Target, the copper chaperone CopZ from Streptococcus: MKQTLKLKNLSCQNCVKHVTNHLLDLDGVEEVKIQLEEQLAEVATSVAYDLERYQEVLEDTIYEVEELV

Starting antibody Fv: VH: EVQLVQSGAEVKKPGESLKISCKGSGYVFTHYYIGWVRQMPGKGLEWMGLIDAYNGGTEYSPSFQGQVTISADKSITTAYLQWSSLKASDTAMYYCARITKSRSRIMSSWGQGTLVTVSS VL: DIVMTQTPLSSPVTLGQPASISCRSSQSLLDSRDDYLVSWLQQRPGQPPRLLIYEGSYRKSGVPDRFSGSGAGTDFTLKISRVEAEDVGVYYCMQNFQLPFTFGGGTKVEIK

Co-folded model of the target and the binder:
């Protein structure tokens, strides 16, 4: 399945890699595609997560998850 | 806000038992490990071990295996560090820290510490 | 156990000048996603440790940008670009690569 996240504070391609690696730490997440200009992440996952879980995985970073689209 | 609040300072005698606590708040307790770190007076940091707050699974540093017990009660979001028989060499500051269940195992939040003084 | 060797033991610095702290691991700390699993902690006098840098080079949110982490292989560095009075304390590296976790011996940063 796919879940789409609205992100905040992504400013460069190195930020894309950083967010991707943290999202891949969630069990069942298989692929992450970031659209930097749109501030969107498309998450291919076998386990659906709620907004709060995605926010947790980025909590130590400067990046935020605003909503689950 | 994430907080780890530890129990107060302890003054004990050799041979006594002790259980100190670390209460987590502002986050989902069972999504993390809790680790314990010792700092002897004027010394550096030493890893003691951790507990999985979800299932109670523990990992101990070899230096502390059999010397302490790490436990947790997820119903009150609290982890514990326990001695059955204290020694004077257990005099130290003890910190708890929250650890992410990720490959990076980030120790992002720390308790204020519990000073344990063991003297005759 | 992975040994973390930290130098120097003490780093007296003039306010506004840079400080550099080195940490060497006894083996590579590179994981499968090309992250170095090294953290840097600050312990101000009388306070608990505080996370500054994780995964070798990323600042925890809220940490001033004068702190930076770098390194590769077995050699890691924490730099403070301009030391301020509030930066006085002891700095530790630690590896998060495998259990048991291990710490460097610490570096005392002080104003001279």
């Amino acid at each position: 399945m796919k879940q789409t996240l609205k992100l905040k504070n992504l400013s460069c391609q190195n930020c894309v890699k950083h967010v991707t690696n943290h999202l891949l730490d969630l069990d069942g997440v298989e692929e992450v595609k970031i659209q930097l200009e749109e501030q969107l992440a498309e998450v291919a996952t076998s386990v659906a997560y709620d907004l709060e879980r995605y926010q947790e995985v980025l909590e130590d970073t400067i990046y935020e998850v605003e909503e689950l689209v | 806000e994430v907080q780890l609040v530890q129990s107060g300072a302890e003054v004990k005698k050799p041979g006594e038992s002790l259980k100190i606590s670390c209460k987590g708040s502002g986050y989902v307790f069972t999504h993390y490990y809790i680790g314990w770190v010792r700092q002897m007076p004027g010394k550096g940091l030493e890893w003691m071990g951790l507990i999985d707050a979800y299932n109670g699974g523990t990992e101990y540093s070899p230096s502390f295996q059999g010397q302490v017990t790490i436990s947790a009660d997820k119903s009150i979001t609290t982890a514990y560090l326990q001695w059955s028989s204290l020694k004077a060499s257990d005099t130290a500051m003890y910190y708890c820290a929250r650890i992410t269940k990720s490959r990076s195992r980030i120790m992002s939040s720390w308790g204020q510490g519990t000073l344990v003084t063991v003297s005759s | 156990d992975i040994v973390m060797t930290q130098t120097p033991l003490s780093s007296p610095v003039t306010l506004g000048q840079p400080a550099s702290i080195s940490c060497r691991s006894s083996q590579s700390l590179l994981d499968s996603r090309d992250d170095y699993l090294v953290s840097w902690l600050q312990q101000r006098p009388g306070q608990p440790p505080r996370l500054l840098i994780y995964e070798g080079s990323y600042r925890k949110s809220g940490v001033p940008d004068r702190f930076s982490g770098s390194g590769a292989g077995t050699d890691f560095t924490l730099k403070i670009s301009r030391v301020e009075a509030e930066d006085v304390g002891v700095y530790y590296c630690m590896q998060n690569f495998q259990l048991p976790f291990t710490f460097g011996g610490g570096t005392k940063v002080e104003i001279k």

The site on CopZ is largely helical. One stretch presents N14, K17, H18, N21, H22, L24 and D25. Another, mostly acidic, runs from helical R53 and E56 through loop residues E59, D60 and T61 to E64 on a strand. Numbering is sequential along each chain and follows no antibody scheme.

All structures and outcomes here come from computed predictions, not from measured affinities. Each candidate is compared with the template, the best design so far.

## Candidate 1: heavy-chain H31N

Heavy-chain H31N, in CDR-H1, is predicted to weaken binding. Histidine rests against CopZ R53 and E56 and hydrogen bonds to E56. Asparagine keeps the bond and the R53 contact but no longer packs against E56, suggesting that the ring's surface matters.

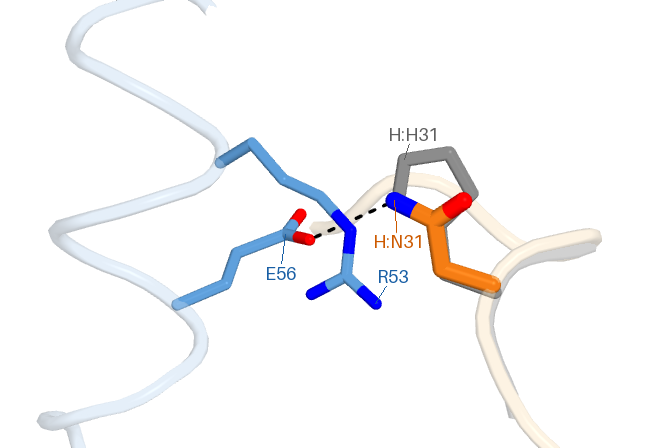
Heavy-chain H31N beside CopZ R53 and E56, with the old side chain gray, the new one orange and target residues blue. Only one of the repeated predictions is pictured each time, with dashes for its possible hydrogen bonds; the discussion ignores those that don't recur across predictions.

## Candidate 2: heavy-chain H31D

Predicted binding is reduced by heavy-chain H31D. Aspartate contacts both CopZ residues and forms a salt bridge with R53, but loses the hydrogen bond to E56 and sets a negative charge beside it. That penalty probably outweighs the bridge.

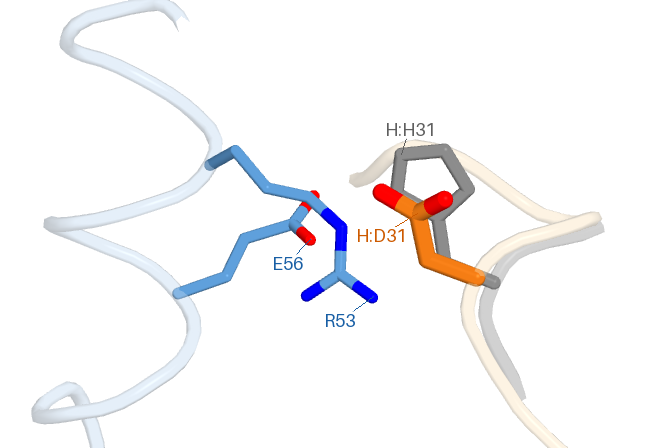
Heavy-chain H31D with CopZ R53 and E56.

## Candidate 3: light-chain R33E

Light-chain R33E, in CDR-L1, is predicted to destabilize the complex. Arginine lies along CopZ N21 and L24, hydrogen bonds to their backbones and pairs with D25. Glutamate makes only a backbone hydrogen bond to CopZ K17, and the bond from light-chain E55 to CopZ H22 also disappears. Arginine's reach and charge seem well suited here.

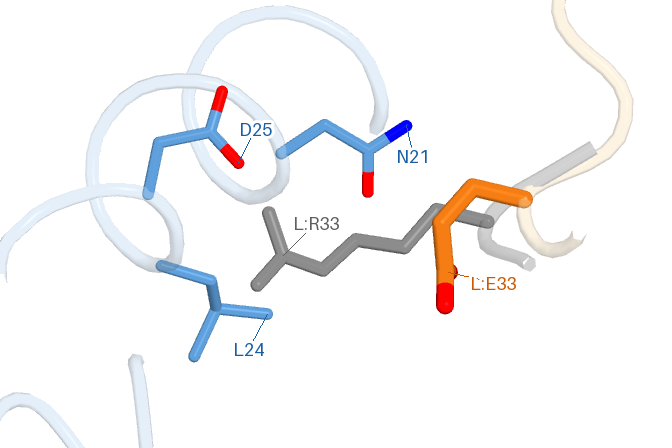
Light-chain R33E with CopZ N21, L24 and D25.

## Candidate 4: heavy-chain T100Y

The predicted effect of heavy-chain T100Y, in CDR-H3, is negative. Threonine only grazes CopZ D60, whereas tyrosine packs against E59 and D60 and hydrogen bonds to D60. In the light chain, Y54 gains a bond to the D60 backbone while E55 loses its bond to CopZ H22. These mostly added contacts do not readily explain the decline.

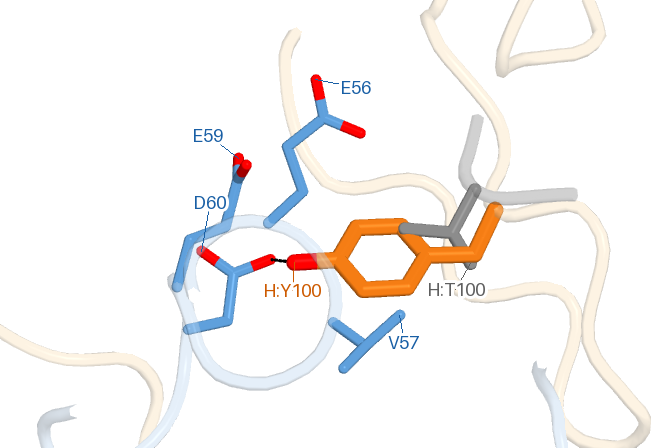
Heavy-chain T100Y with CopZ E56, V57, E59 and D60.

## Candidate 5: heavy-chain S108K

Heavy-chain S108K, also in CDR-H3, is predicted to be damaging. Serine scarcely reaches CopZ D60, while lysine lies against E59 and D60 and forms salt bridges with both. Light-chain E55 again loses CopZ H22. The extra charge may add little because these acids already pair with heavy-chain R98 and light-chain K60.

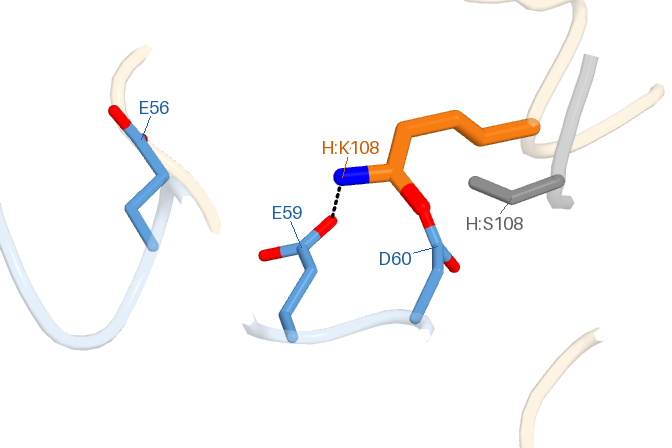
Heavy-chain S108K with CopZ E56, E59 and D60.

## Candidate 6: heavy-chain Y32F

Predicted binding is improved by heavy-chain Y32F, in CDR-H1. Removing the hydroxyl gives up a hydrogen bond to CopZ E59, and the ring now packs against E56. It may settle better on the helix without a polar group to satisfy. This candidate becomes the template.

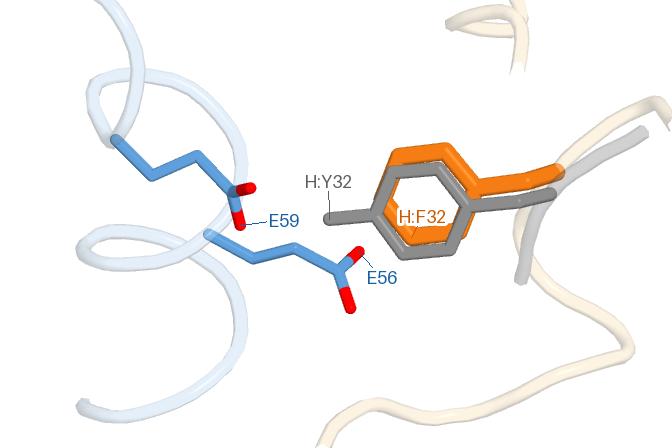
Heavy-chain Y32F with CopZ E56 and E59.

## Candidate 7: heavy-chain F32L

Heavy-chain F32L is predicted to weaken binding sharply. Leucine loses the packing against CopZ E56 and finds no lasting contact in its place. Hydrophobicity alone appears insufficient without the ring's length and flat face, so F32 stays.

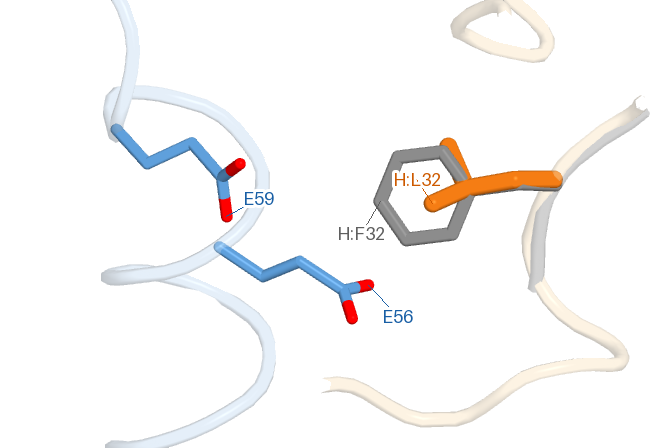
Heavy-chain F32L with CopZ E56 and E59.

## Candidate 8: heavy-chain H31D alongside F32

On the F32 template, heavy-chain H31D again has a negative predicted effect. Histidine's hydrogen bonds to CopZ R53 and E56 give way to a salt bridge with R53 and likely repulsion from E56. Farther off, light-chain D35 loses its links to CopZ K17 and N21.

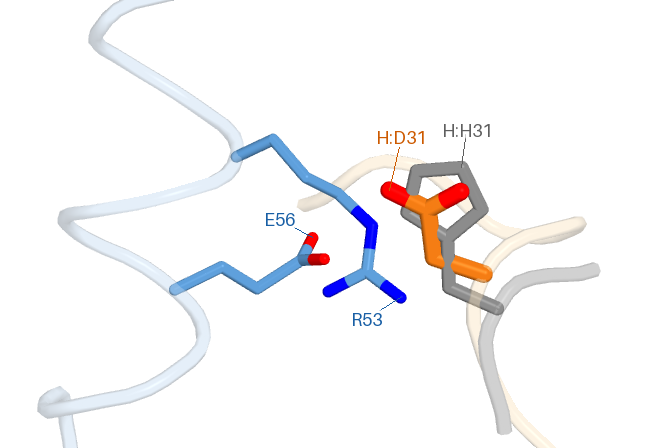
Heavy-chain H31D beside CopZ R53 and E56.

## Candidate 9: heavy-chain S102R

Predicted binding is essentially unchanged by heavy-chain S102R, in CDR-H3. Serine simply rests on CopZ D25; arginine adds a salt bridge there, plus packing and a hydrogen bond with H22. Light-chain Y54 shifts its packing from CopZ H18 to H22 and takes over the H22 bond from light-chain E55. Gains and losses may cancel, and the template keeps serine.

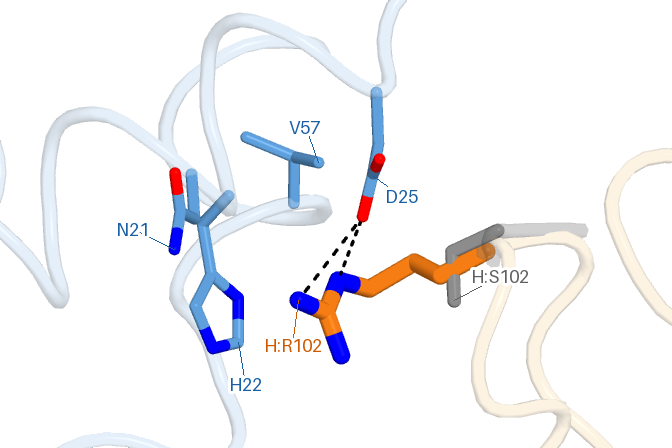
Heavy-chain S102R with CopZ N21, H22, D25 and V57.

## Candidate 10: light-chain S61K

Light-chain S61K, in CDR-L2, is predicted to strengthen binding. The main-chain hydrogen bond with CopZ D60 persists, and lysine extends to form a salt bridge with E64. The benefit plausibly comes from recruiting an acid beyond serine's reach without sacrificing other contacts. K61 joins F32 in the template.

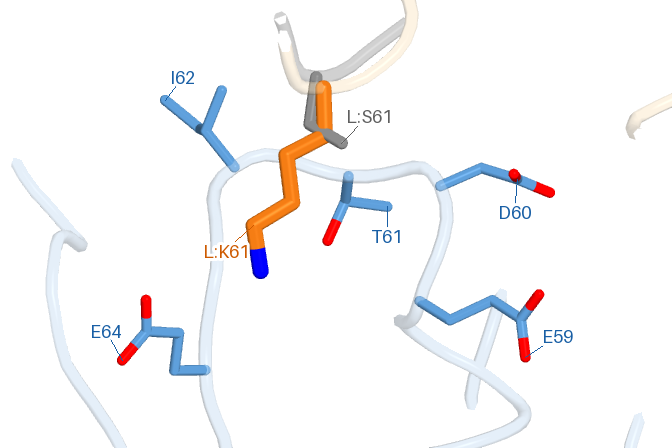
Light-chain S61K with CopZ E59, D60, T61, I62 and E64.

## Candidate 11: light-chain G56A

Light-chain G56A is predicted to be tolerated, with no clear gain. Neither residue holds a contact with CopZ from this CDR-L2 position, so the added methyl apparently has nothing to engage. Glycine stays.

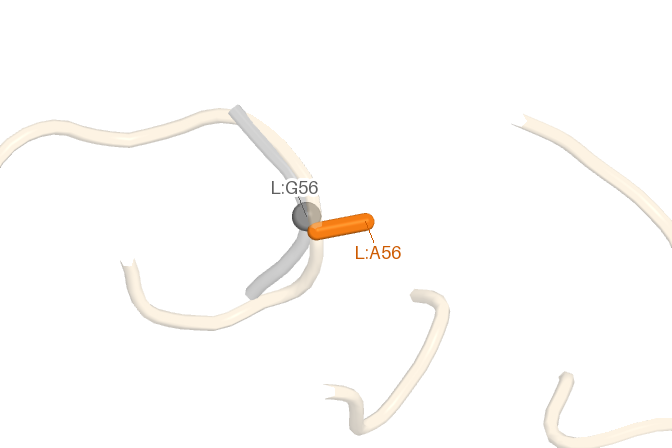
Light-chain G56A, with no CopZ residue close enough to draw.

## Candidate 12: light-chain R59Q

Light-chain R59Q, in CDR-L2, leaves predicted binding about the same. Both side chains only brush CopZ D60, which suggests that the charge is too peripheral to matter. The substitution is not carried forward.

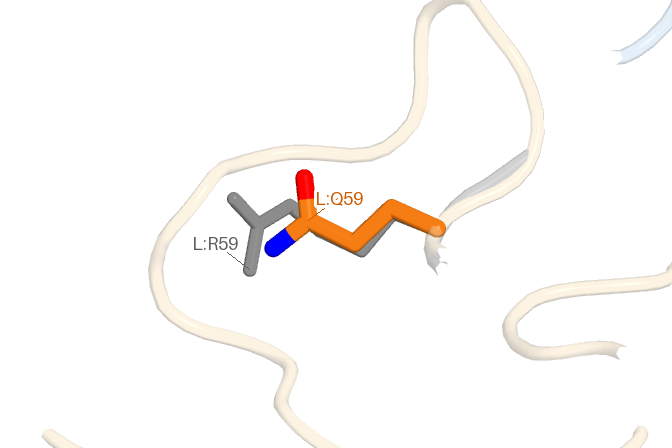
Light-chain R59Q, with no CopZ residue near enough to show.

## Candidate 13: heavy-chain H31Q

Heavy-chain H31Q is predicted to be severely damaging. Glutamine packs against and hydrogen bonds to CopZ R53 but loses both kinds of contact with E56. A new bond from the heavy-chain V28 backbone to E56 evidently does not compensate. Together with asparagine and aspartate, this suggests that histidine fits the R53 and E56 pair particularly well.

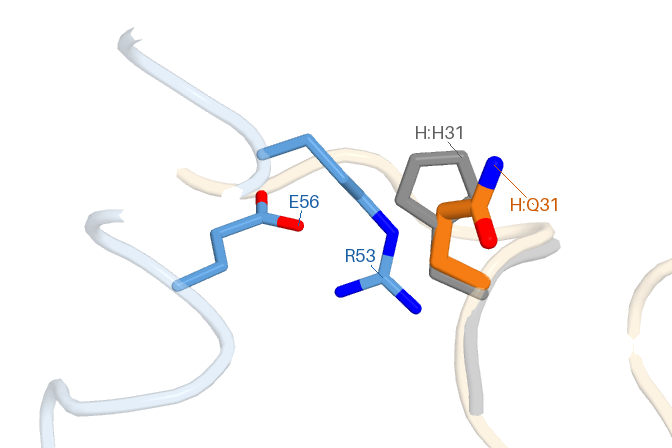
Heavy-chain H31Q with CopZ R53 and E56.

## Candidate 14: light-chain Y58P

With light-chain Y58P, in CDR-L2, predicted binding is reduced. Proline still touches CopZ H18, but light-chain Y54, a framework residue, loses its H18 hydrogen bond and its packing against H18 and D60. New bonds form from heavy-chain S108 to D60 and from light-chain E55 to H18. Proline may reshape the loop at the expense of Y54.

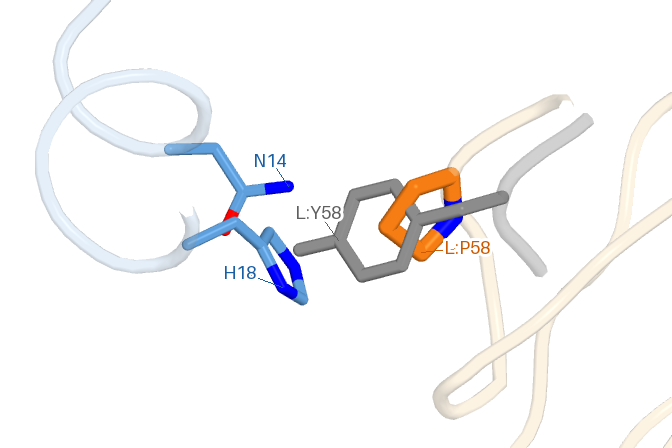
Light-chain Y58P with CopZ N14 and H18.

## Candidate 15: heavy-chain I106Y

Heavy-chain I106Y, in CDR-H3, is predicted to stabilize the complex. Isoleucine hardly meets CopZ H22 and D60, whereas tyrosine packs against D60 and hydrogen bonds to it. Light-chain Y54 also gains a bond to the D60 backbone. Tyrosine at heavy-chain 100 makes similar contacts, but here the ring seems to fit without costing any others. Y106 enters the template.

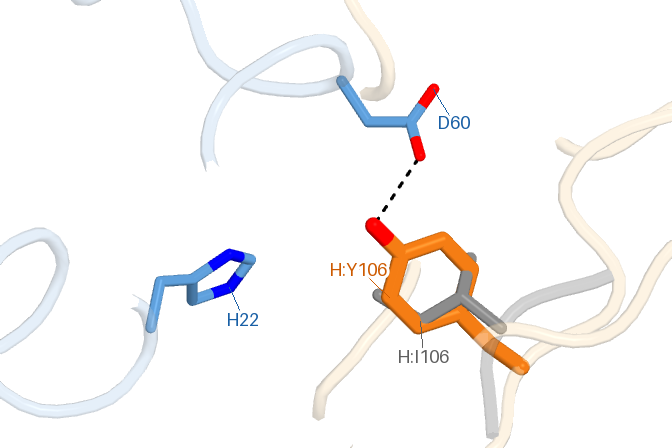
Heavy-chain I106Y with CopZ H22 and D60.

## Candidate 16: light-chain S57E

The predicted effect of light-chain S57E, in CDR-L2, is neutral. Serine has no consistent contact with CopZ and glutamate merely skims N14, probably leaving its charge in solvent. The template retains serine.

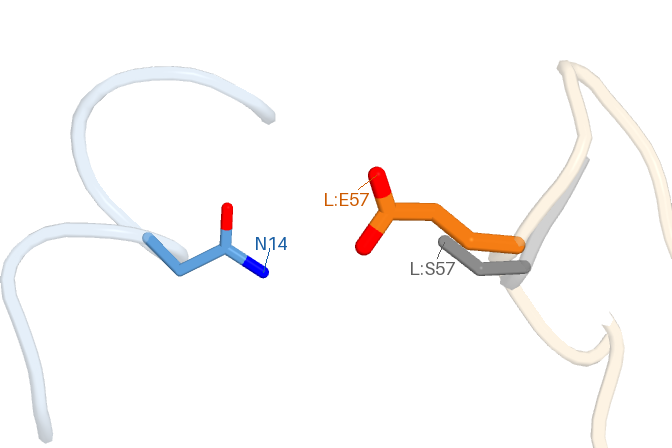
Light-chain S57E with CopZ N14.

## Candidate 17: light-chain E55N

Predicted binding is about unchanged with light-chain E55N, in CDR-L2. Asparagine gives up the hydrogen bond to CopZ H22 and makes no stable contact. Light-chain Y54 bonds to H22 instead, which may compensate, though it loses its H18 packing and its bond to the D60 backbone. E55 stays.

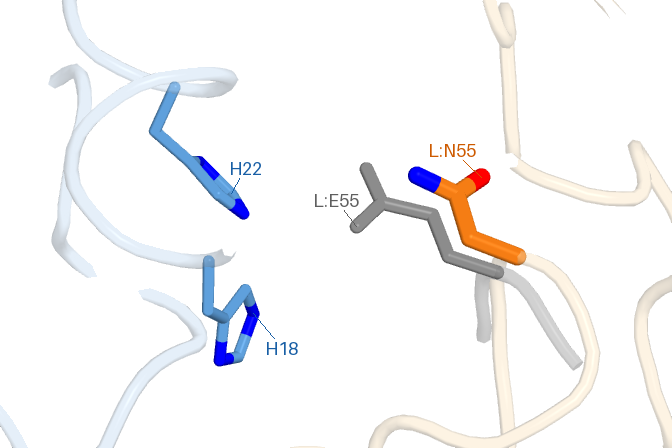
Light-chain E55N with CopZ H18 and H22.

## The resulting design

The best design is candidate 15, which carries heavy-chain Y32F and I106Y with light-chain S61K. Its predicted binding is greatly improved over the start, and its interface is modelled with confidence.

Final sequence: VH: EVQLVQSGAEVKKPGESLKISCKGSGYVFTHFYIGWVRQMPGKGLEWMGLIDAYNGGTEYSPSFQGQVTISADKSITTAYLQWSSLKASDTAMYYCARITKSRSRYMSSWGQGTLVTVSS VL: DIVMTQTPLSSPVTLGQPASISCRSSQSLLDSRDDYLVSWLQQRPGQPPRLLIYEGSYRKKGVPDRFSGSGAGTDFTLKISRVEAEDVGVYYCMQNFQLPFTFGGGTKVEIK

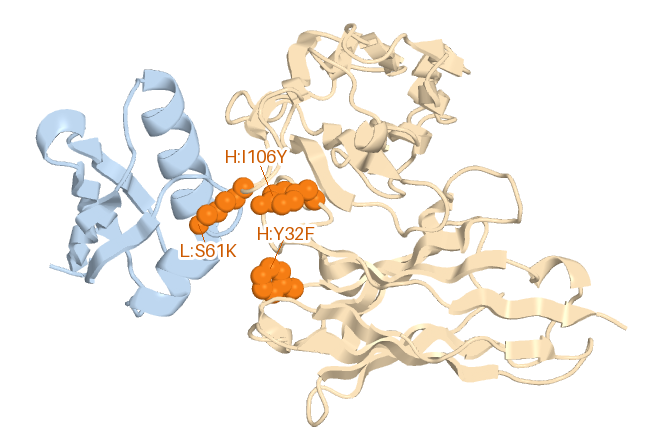
The whole final complex, with CopZ pale blue, the Fv pale orange and side chains that differ from the start as orange spheres.

## What the predictions favor against CopZ

Over CopZ R53 and E56, the predictions favor rings: histidine at heavy-chain 31 and phenylalanine at 32. Along the acidic stretch, they favor tyrosine at heavy-chain 106 against D60 and lysine at light-chain 61 reaching E64. Heavy-chain R98 pairs with E59, though no substitution tests it.

On the other helix, arginine is preferred to glutamate at light-chain 33, beside CopZ N21, L24 and D25. Light-chain Y54 and Y58 cover H18, and light-chain D35, also untested, meets K17 and N21. Light-chain 55, 56, 57 and 59 and heavy-chain 102 accept the substitutions tried without predicted benefit.

The predictions disfavor amides or aspartate at heavy-chain 31, leucine at heavy-chain 32 and proline at light-chain 58. They also disfavor tyrosine at heavy-chain 100 and lysine at 108, despite the contacts these add. New contacts fare best when those made by the rest of the binder stay intact.